# Side-chain swaps in a minibinder against endoglucanase C

The binder covered a patch of strands and loops on the Ig-like domain of Cellulomonas fimi endoglucanase C, where tryptophans, prolines and aliphatic side chains lie among threonines and positively charged arginines.

Target sequence: AAPVVTQHPADVRARVGTRAVFRAAADGYPTPCVVWQVRWGGGSWRPIPWATSTTLSVPVTVLAAGTEYRAVFTNAVGTAATEPAELAVQ

Starting minibinder, 63 residues: MRSRFRSLYREARRSGDFSAREVAFQLGRFAPRNGFPELGRRVEDYYERVERPTDDEVLRLLA

This is the structural model for those sequences.
Amino acid sequence: AAPVVTQHPADVRARVGTRAVFRAAADGYPTPCVVWQVRWGGGSWRPIPWATSTTLSVPVTVLAAGTEYRAVFTNAVGTAATEPAELAVQ
Amino acid sequence: MRSRFRSLYREARRSGDFSAREVAFQLGRFAPRNGFPELGRRVEDYYERVERPTDDEVLRLLA
Repeated sequence: AAPVVTQHPADVRARVGTRAVFRAAADGYPTPCVVWQVRWGGGSWRPIPWATSTTLSVPVTVLAAGTEYRAVFTNAVGTAATEPAELAVQ
Repeated sequence: MRSRFRSLYREARRSGDFSAREVAFQLGRFAPRNGFPELGRRVEDYYERVERPTDDEVLRLLA
């Protein structure tokens, strides 16, 4: 069966110098793989090539202000993306 | 002009907890938004090929 998202990531507020953690989950057969994507200010989504776990840890820097993250789950049957989650940099 | 990007890179790396690849990724998205799309593409091309860049390698791209 195509992937179905079972956990969407939550918005995170975090201070510069810490890490922000986003979590997602999906069911599917075969078991889906995951890649996280980021966008800035409503721009286009870009994959984070090494972000292939259901837990994403991103560095919180001044450069990360205005970013949103989503997980994209894929198997041989189909693909499903989570709702976006915002990083609010404090 | 590019000295701002080197300074931002160095500041983000100072803690030691953020990898060069992670910081370079954020700079690759920052540069085109701030008027340097070719720099952004060069940085992006680099971290897609190199899993463990060194500070010197990234700073050369930002020069």

All structures and outcomes here were computed, so gains and losses reflect predictions rather than measured affinities. Each step made one swap in the template, the best design up to that point.

## Step 1: alanine 12 to glutamate

Ala12, in the binder's first helix, rested against target Thr61. Swapping it for glutamate brought a predicted loss. The variant could not be placed reliably on the target, but a longer, charged side chain may fit poorly where a methyl group sufficed.

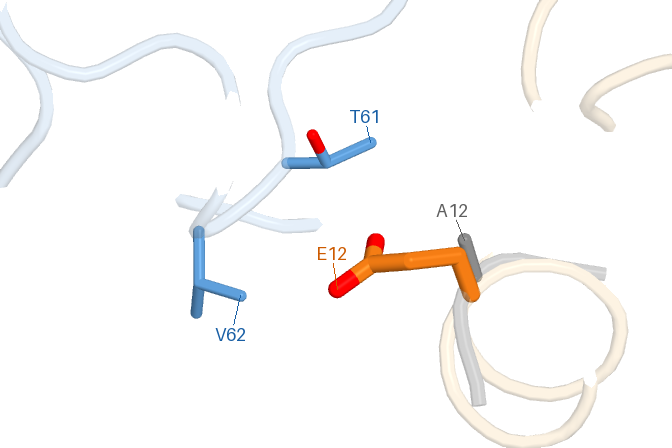
Alanine 12 to glutamate near target Thr61 and Val62, with the old side chain gray, the new one orange and target residues blue. Dashes in these pictures mark polar contacts in a single prediction; a bond that most other predictions lack is treated as absent in the text.

## Step 2: phenylalanine 18 to tryptophan

From a binder loop, Phe18 lay across two stretches of the target, Gly17 to Arg19 and Pro59 to Thr61. Tryptophan was strongly disfavored by the calculation. No dependable pose emerged; the larger ring may have been too bulky for this site.

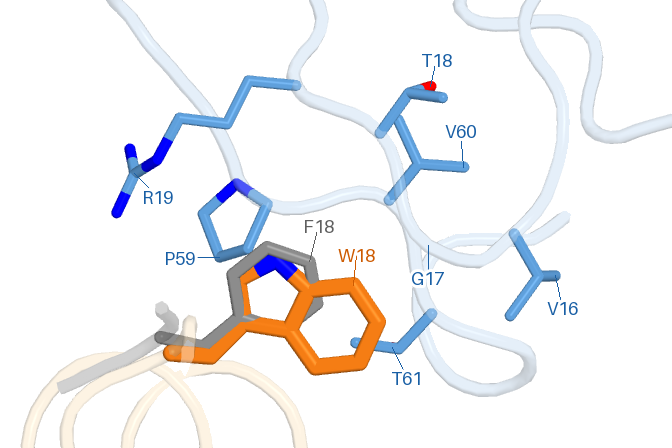
Phenylalanine 18 to tryptophan, with target Val16 to Arg19 and Pro59 to Thr61.

## Step 3: phenylalanine 30 to glutamate

Phe30, in the binder's second helix, touched target Leu63. With glutamate there, predicted binding was greatly reduced. The new contacts were uncertain, but a carboxylate is probably a poor partner for a nonpolar leucine.

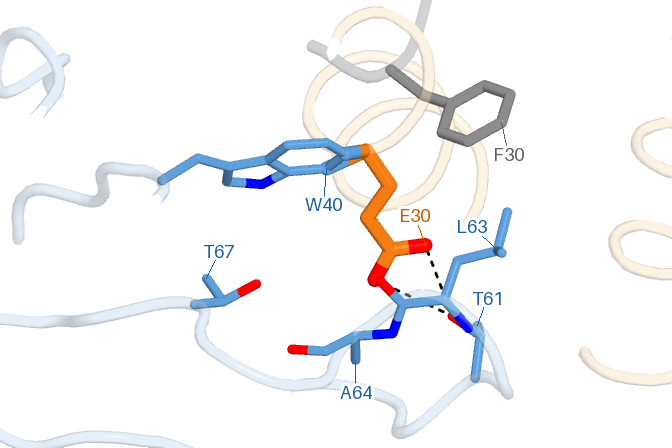
Phenylalanine 30 to glutamate, with target Trp40, Thr61 and Leu63.

## Step 4: glutamine 26 to phenylalanine

Gln26, also in helix 2, hydrogen-bonded to the target's Pro59 backbone and to Thr61, and touched Leu63. The modelled interaction got weaker with phenylalanine. No trustworthy arrangement was found, plausibly because the ring cannot replace the amide's hydrogen bonds.

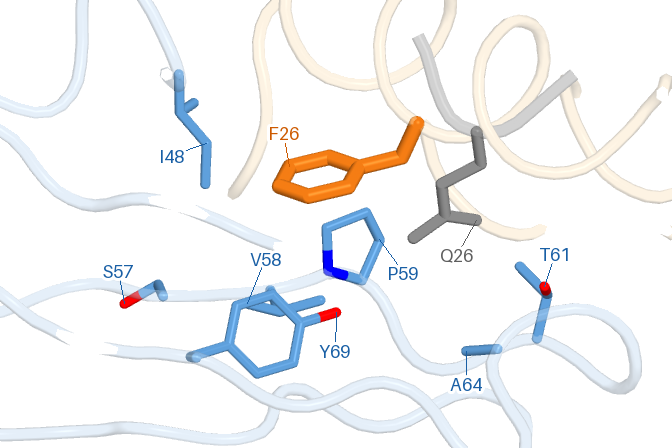
Glutamine 26 to phenylalanine, with target residues including Val58, Pro59 and Thr61.

## Step 5: alanine 12 to arginine

Arginine next replaced binder Ala12, the neighbor of target Thr61. The predicted loss was large, and the binder's placement was uncertain. Since both charges were disfavored here, the likely problem was bulk or charge of either sign.

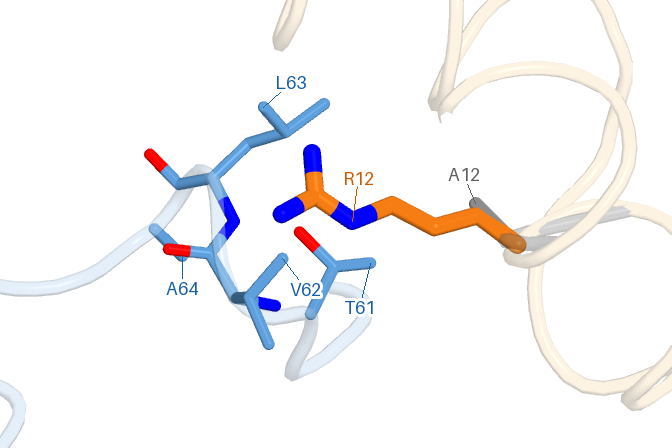
Alanine 12 to arginine, laid onto the template's pose beside target Thr61 to Ala64.

## Step 6: glutamate 22 to leucine

Glu22, in helix 2, formed a salt bridge with target Arg19 and leaned on Pro59. Leucine was predicted to destabilize the complex severely. Its contacts could not be assigned, but it presumably left Arg19 without its acidic partner.

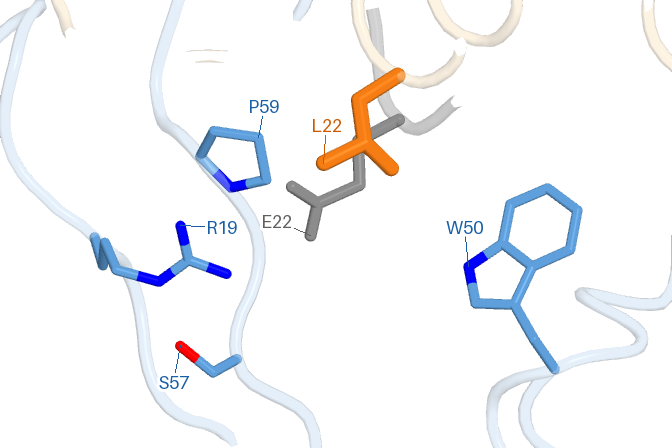
Glutamate 22 to leucine, with target Arg19, Trp50, Ser57 and Pro59.

## Step 7: leucine 27 to arginine

Binder Leu27, in helix 2, joined Phe30 against target Leu63. The calculation heavily disfavored arginine and gave no reliable pose. A charged group probably disrupted this small hydrophobic cluster.

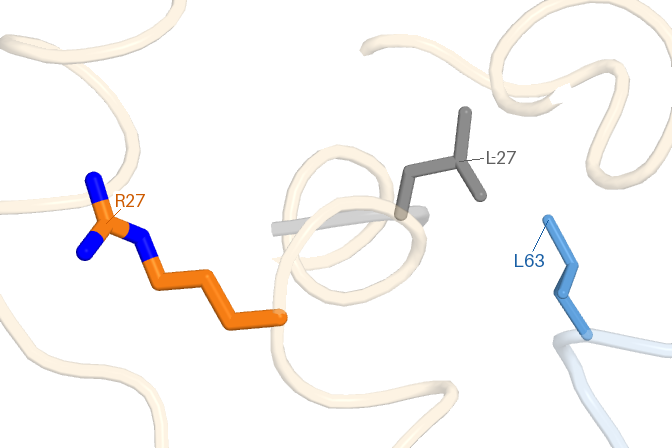
Leucine 27 to arginine, laid onto the template's pose beside target Leu63.

## Step 8: tyrosine 47 to alanine

Tyr47, in the binder's third helix, lay against target Trp50. Trimming it to alanine produced a predicted gain, and the variant became the template.

Ala47 only grazed Trp50. Elsewhere, binder Glu48 reached target Pro49, while a backbone hydrogen bond between binder Asp17 and target Arg19 disappeared. Removing the ring may have let helix 3 settle more comfortably against this target loop. A residue in contact is not necessarily helping.

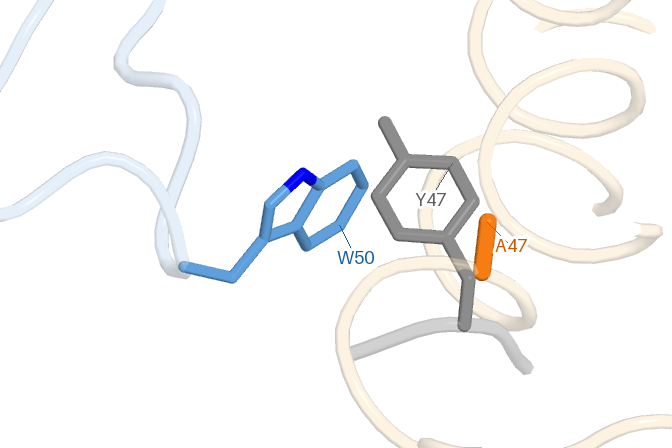
Tyrosine 47 to alanine, with target Trp50.

## Step 9: glutamate 44 to alanine

Glu44, in helix 3, made a salt bridge with target Arg46. Predicted binding was reduced with alanine, so the glutamate stayed.

Ala44 had no lasting contact with the target. Binder Ala12, Phe18 and Arg29 also lost touch with target Thr61, Val60 and Arg46, respectively. The salt bridge may therefore have helped orient the whole binder.

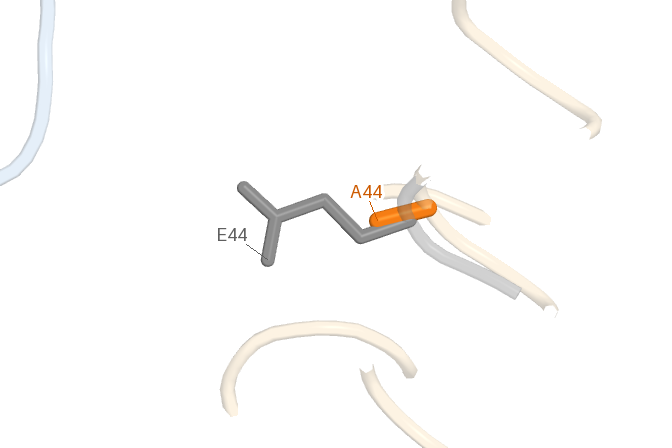
Glutamate 44 to alanine, with the old binder laid onto the new pose and no target residue near enough to draw.

## Step 10: glutamine 26 to leucine

Leucine, close to glutamine in size, replaced the binder residue that hydrogen-bonded to target Pro59 and Thr61. A large predicted loss followed, with no credible pose. Aromatic and aliphatic replacements had now both been disfavored, suggesting that this position depended on its polar amide.

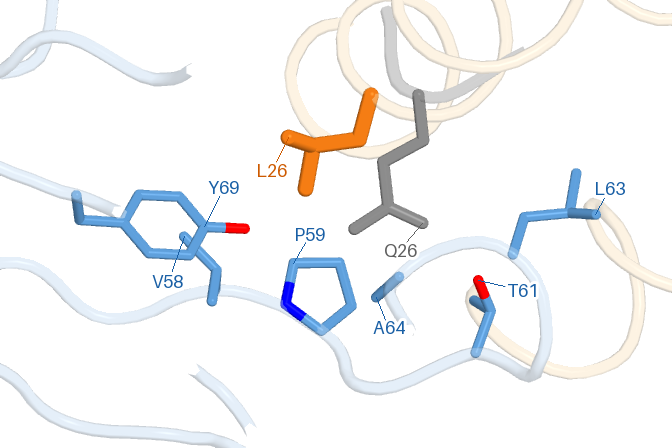
Glutamine 26 to leucine, with target residues including Pro59, Thr61 and Leu63.

## Step 11: phenylalanine 18 to isoleucine

Binder Phe18 still spanned target Gly17 to Arg19 and Pro59 to Thr61. Isoleucine made the modelled interaction much weaker. Of those partners it kept only Pro59. Taken with the tryptophan result, this suggests that the site suited the size and flat shape of a phenyl ring, beyond simple hydrophobicity.

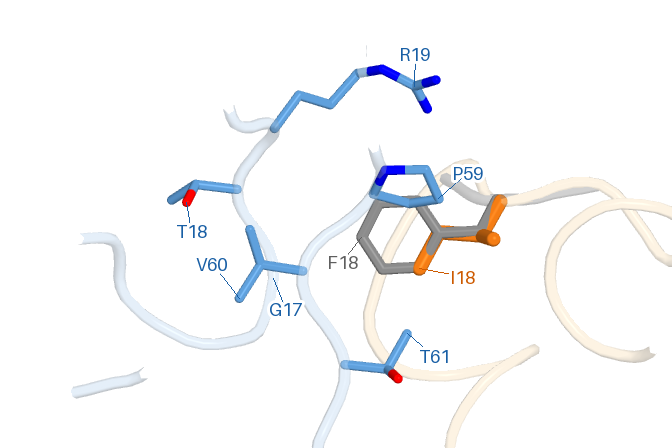
Phenylalanine 18 to isoleucine, with target Gly17 to Arg19 and Pro59 to Thr61.

## Step 12: leucine 27 to lysine

Lysine took the place of binder Leu27, which touched target Leu63. The swap was predicted to destabilize the complex greatly, and the binding geometry was left unresolved. As with arginine, a long hydrocarbon stem apparently could not make up for a charged tip.

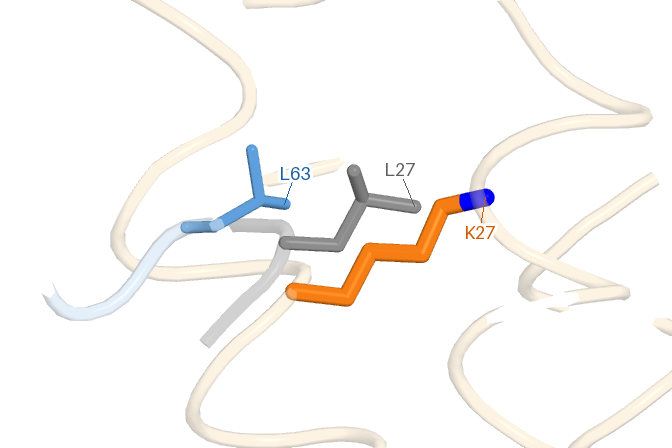
Leucine 27 to lysine, with target Leu63.

## Step 13: arginine 29 to leucine

Arg29, in helix 2, lay against target Arg46, placing positive charges close together. Leucine improved predicted binding and joined Ala47 in the template.

Leu29 kept the contact with Arg46 and also met target Val38. It likely relieved charge repulsion while supplying nonpolar packing.

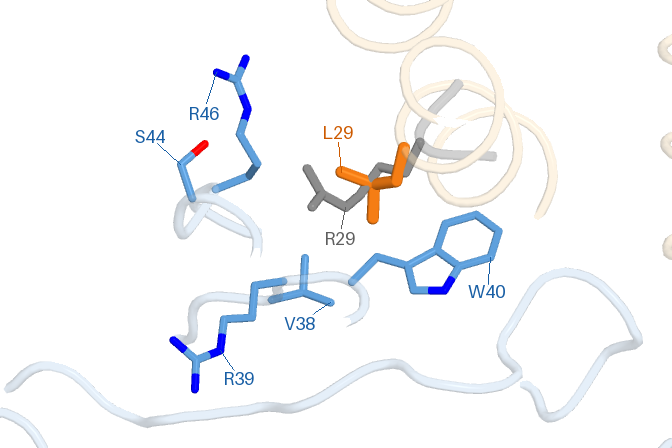
Arginine 29 to leucine, with target residues including Val38, Trp40 and Arg46.

## Step 14: phenylalanine 18 to isoleucine

This swap was repeated on the updated template, where Phe18 covered the same two target stretches. Again the predicted loss was large. Ile18 reached only Pro59, and binder Glu11 and Ala12 parted from target Val62 and Leu63, respectively. The ring may also have helped hold helix 1 against the target.

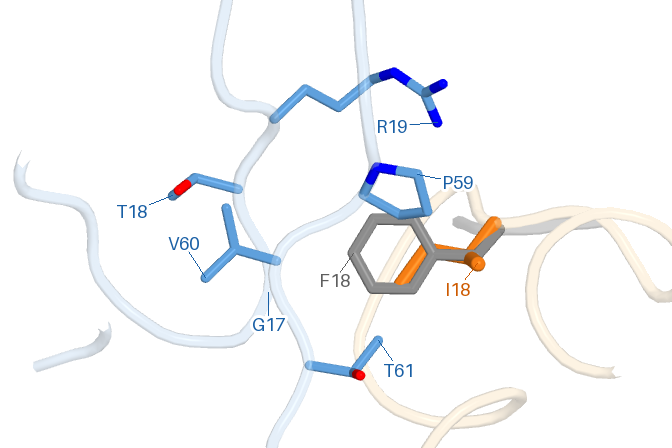
Phenylalanine 18 to isoleucine, beside target Gly17 to Arg19 and Pro59 to Thr61.

## Step 15: proline 32 to glutamate

Pro32, in helix 2, made no consistent contact with the target. Glutamate was strongly favored by the calculation and was carried forward.

Glu32 had no regular target partner either. Binder Arg41 came near the like-charged target Arg46, and binder Phe25 lost contact with target Val38. These changes do not explain the predicted gain. One possibility lies within the binder: proline lacks the backbone NH used in helical hydrogen bonds, so replacing it may have steadied helix 2.

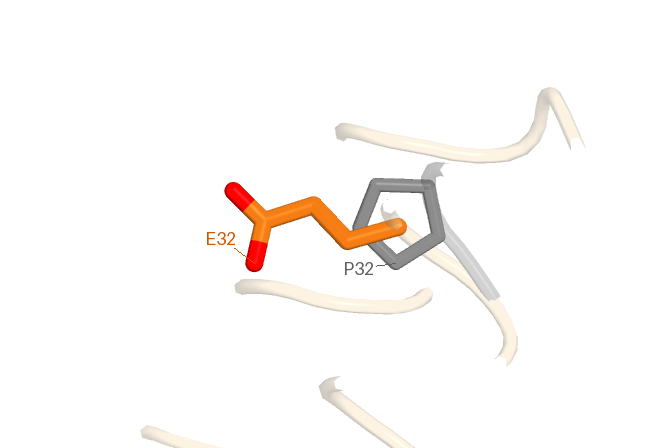
Proline 32 to glutamate, with no target residue near enough to draw.

## Step 16: aspartate 45 to asparagine

Asp45, in helix 3, had no persistent target contact. Predicted binding was essentially unchanged with asparagine, and the template was kept. Asn45 likewise found no steady partner, although binder Phe25 regained target Val38. The charge here seemed to matter little.

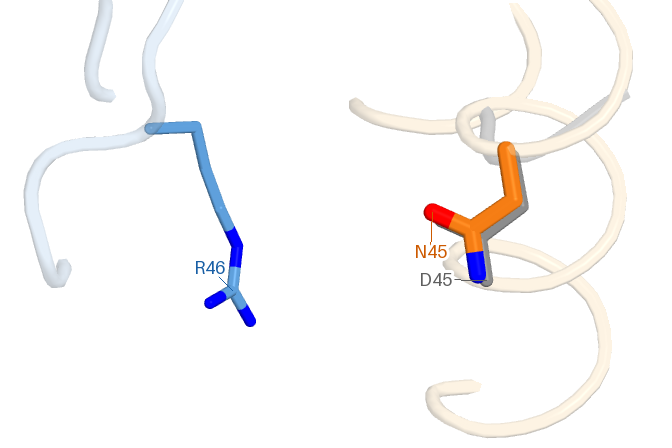
Aspartate 45 to asparagine, with target Arg46.

## The resulting design

The best design combined tyrosine 47 to alanine, arginine 29 to leucine and proline 32 to glutamate. It showed a large predicted gain over the start, and its interface was modelled with confidence.

Final sequence: MRSRFRSLYREARRSGDFSAREVAFQLGLFAERNGFPELGRRVEDYAERVERPTDDEVLRLLA

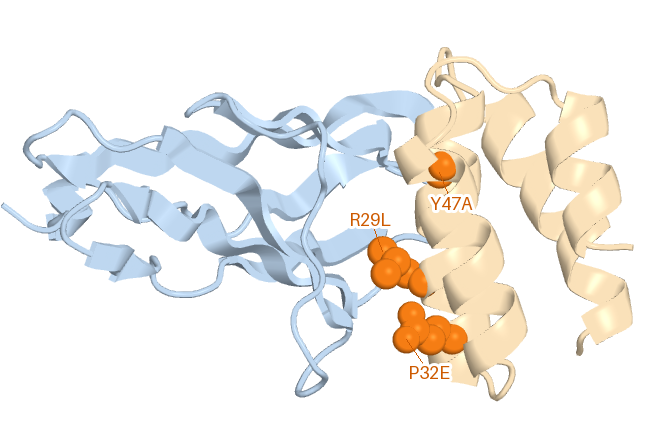
The final complex, with the target pale blue, the binder pale orange and side chains that differ from the start as orange spheres.

## What this target wants from a binder

The predictions favored an interface carried by the binder's Phe18 and second helix. Position 18 called for a phenyl ring spanning target Gly17 to Arg19 and Pro59 to Thr61. Positions 27 and 30 called for hydrophobic side chains against target Leu63, and position 12 for a small one beside target Thr61. Among polar contacts, the calculation favored keeping the hydrogen bonds of binder Gln26, along with Glu22 and Glu44 opposite target Arg19 and Arg46.

It also preferred leucine to arginine at position 29, facing target Arg46, alanine to tyrosine at 47, and glutamate to proline at 32. The swaps to avoid, on these predictions, were those that put charge at 12, 27 or 30, resized the side chain at 18, or made 22, 26 or 44 nonpolar.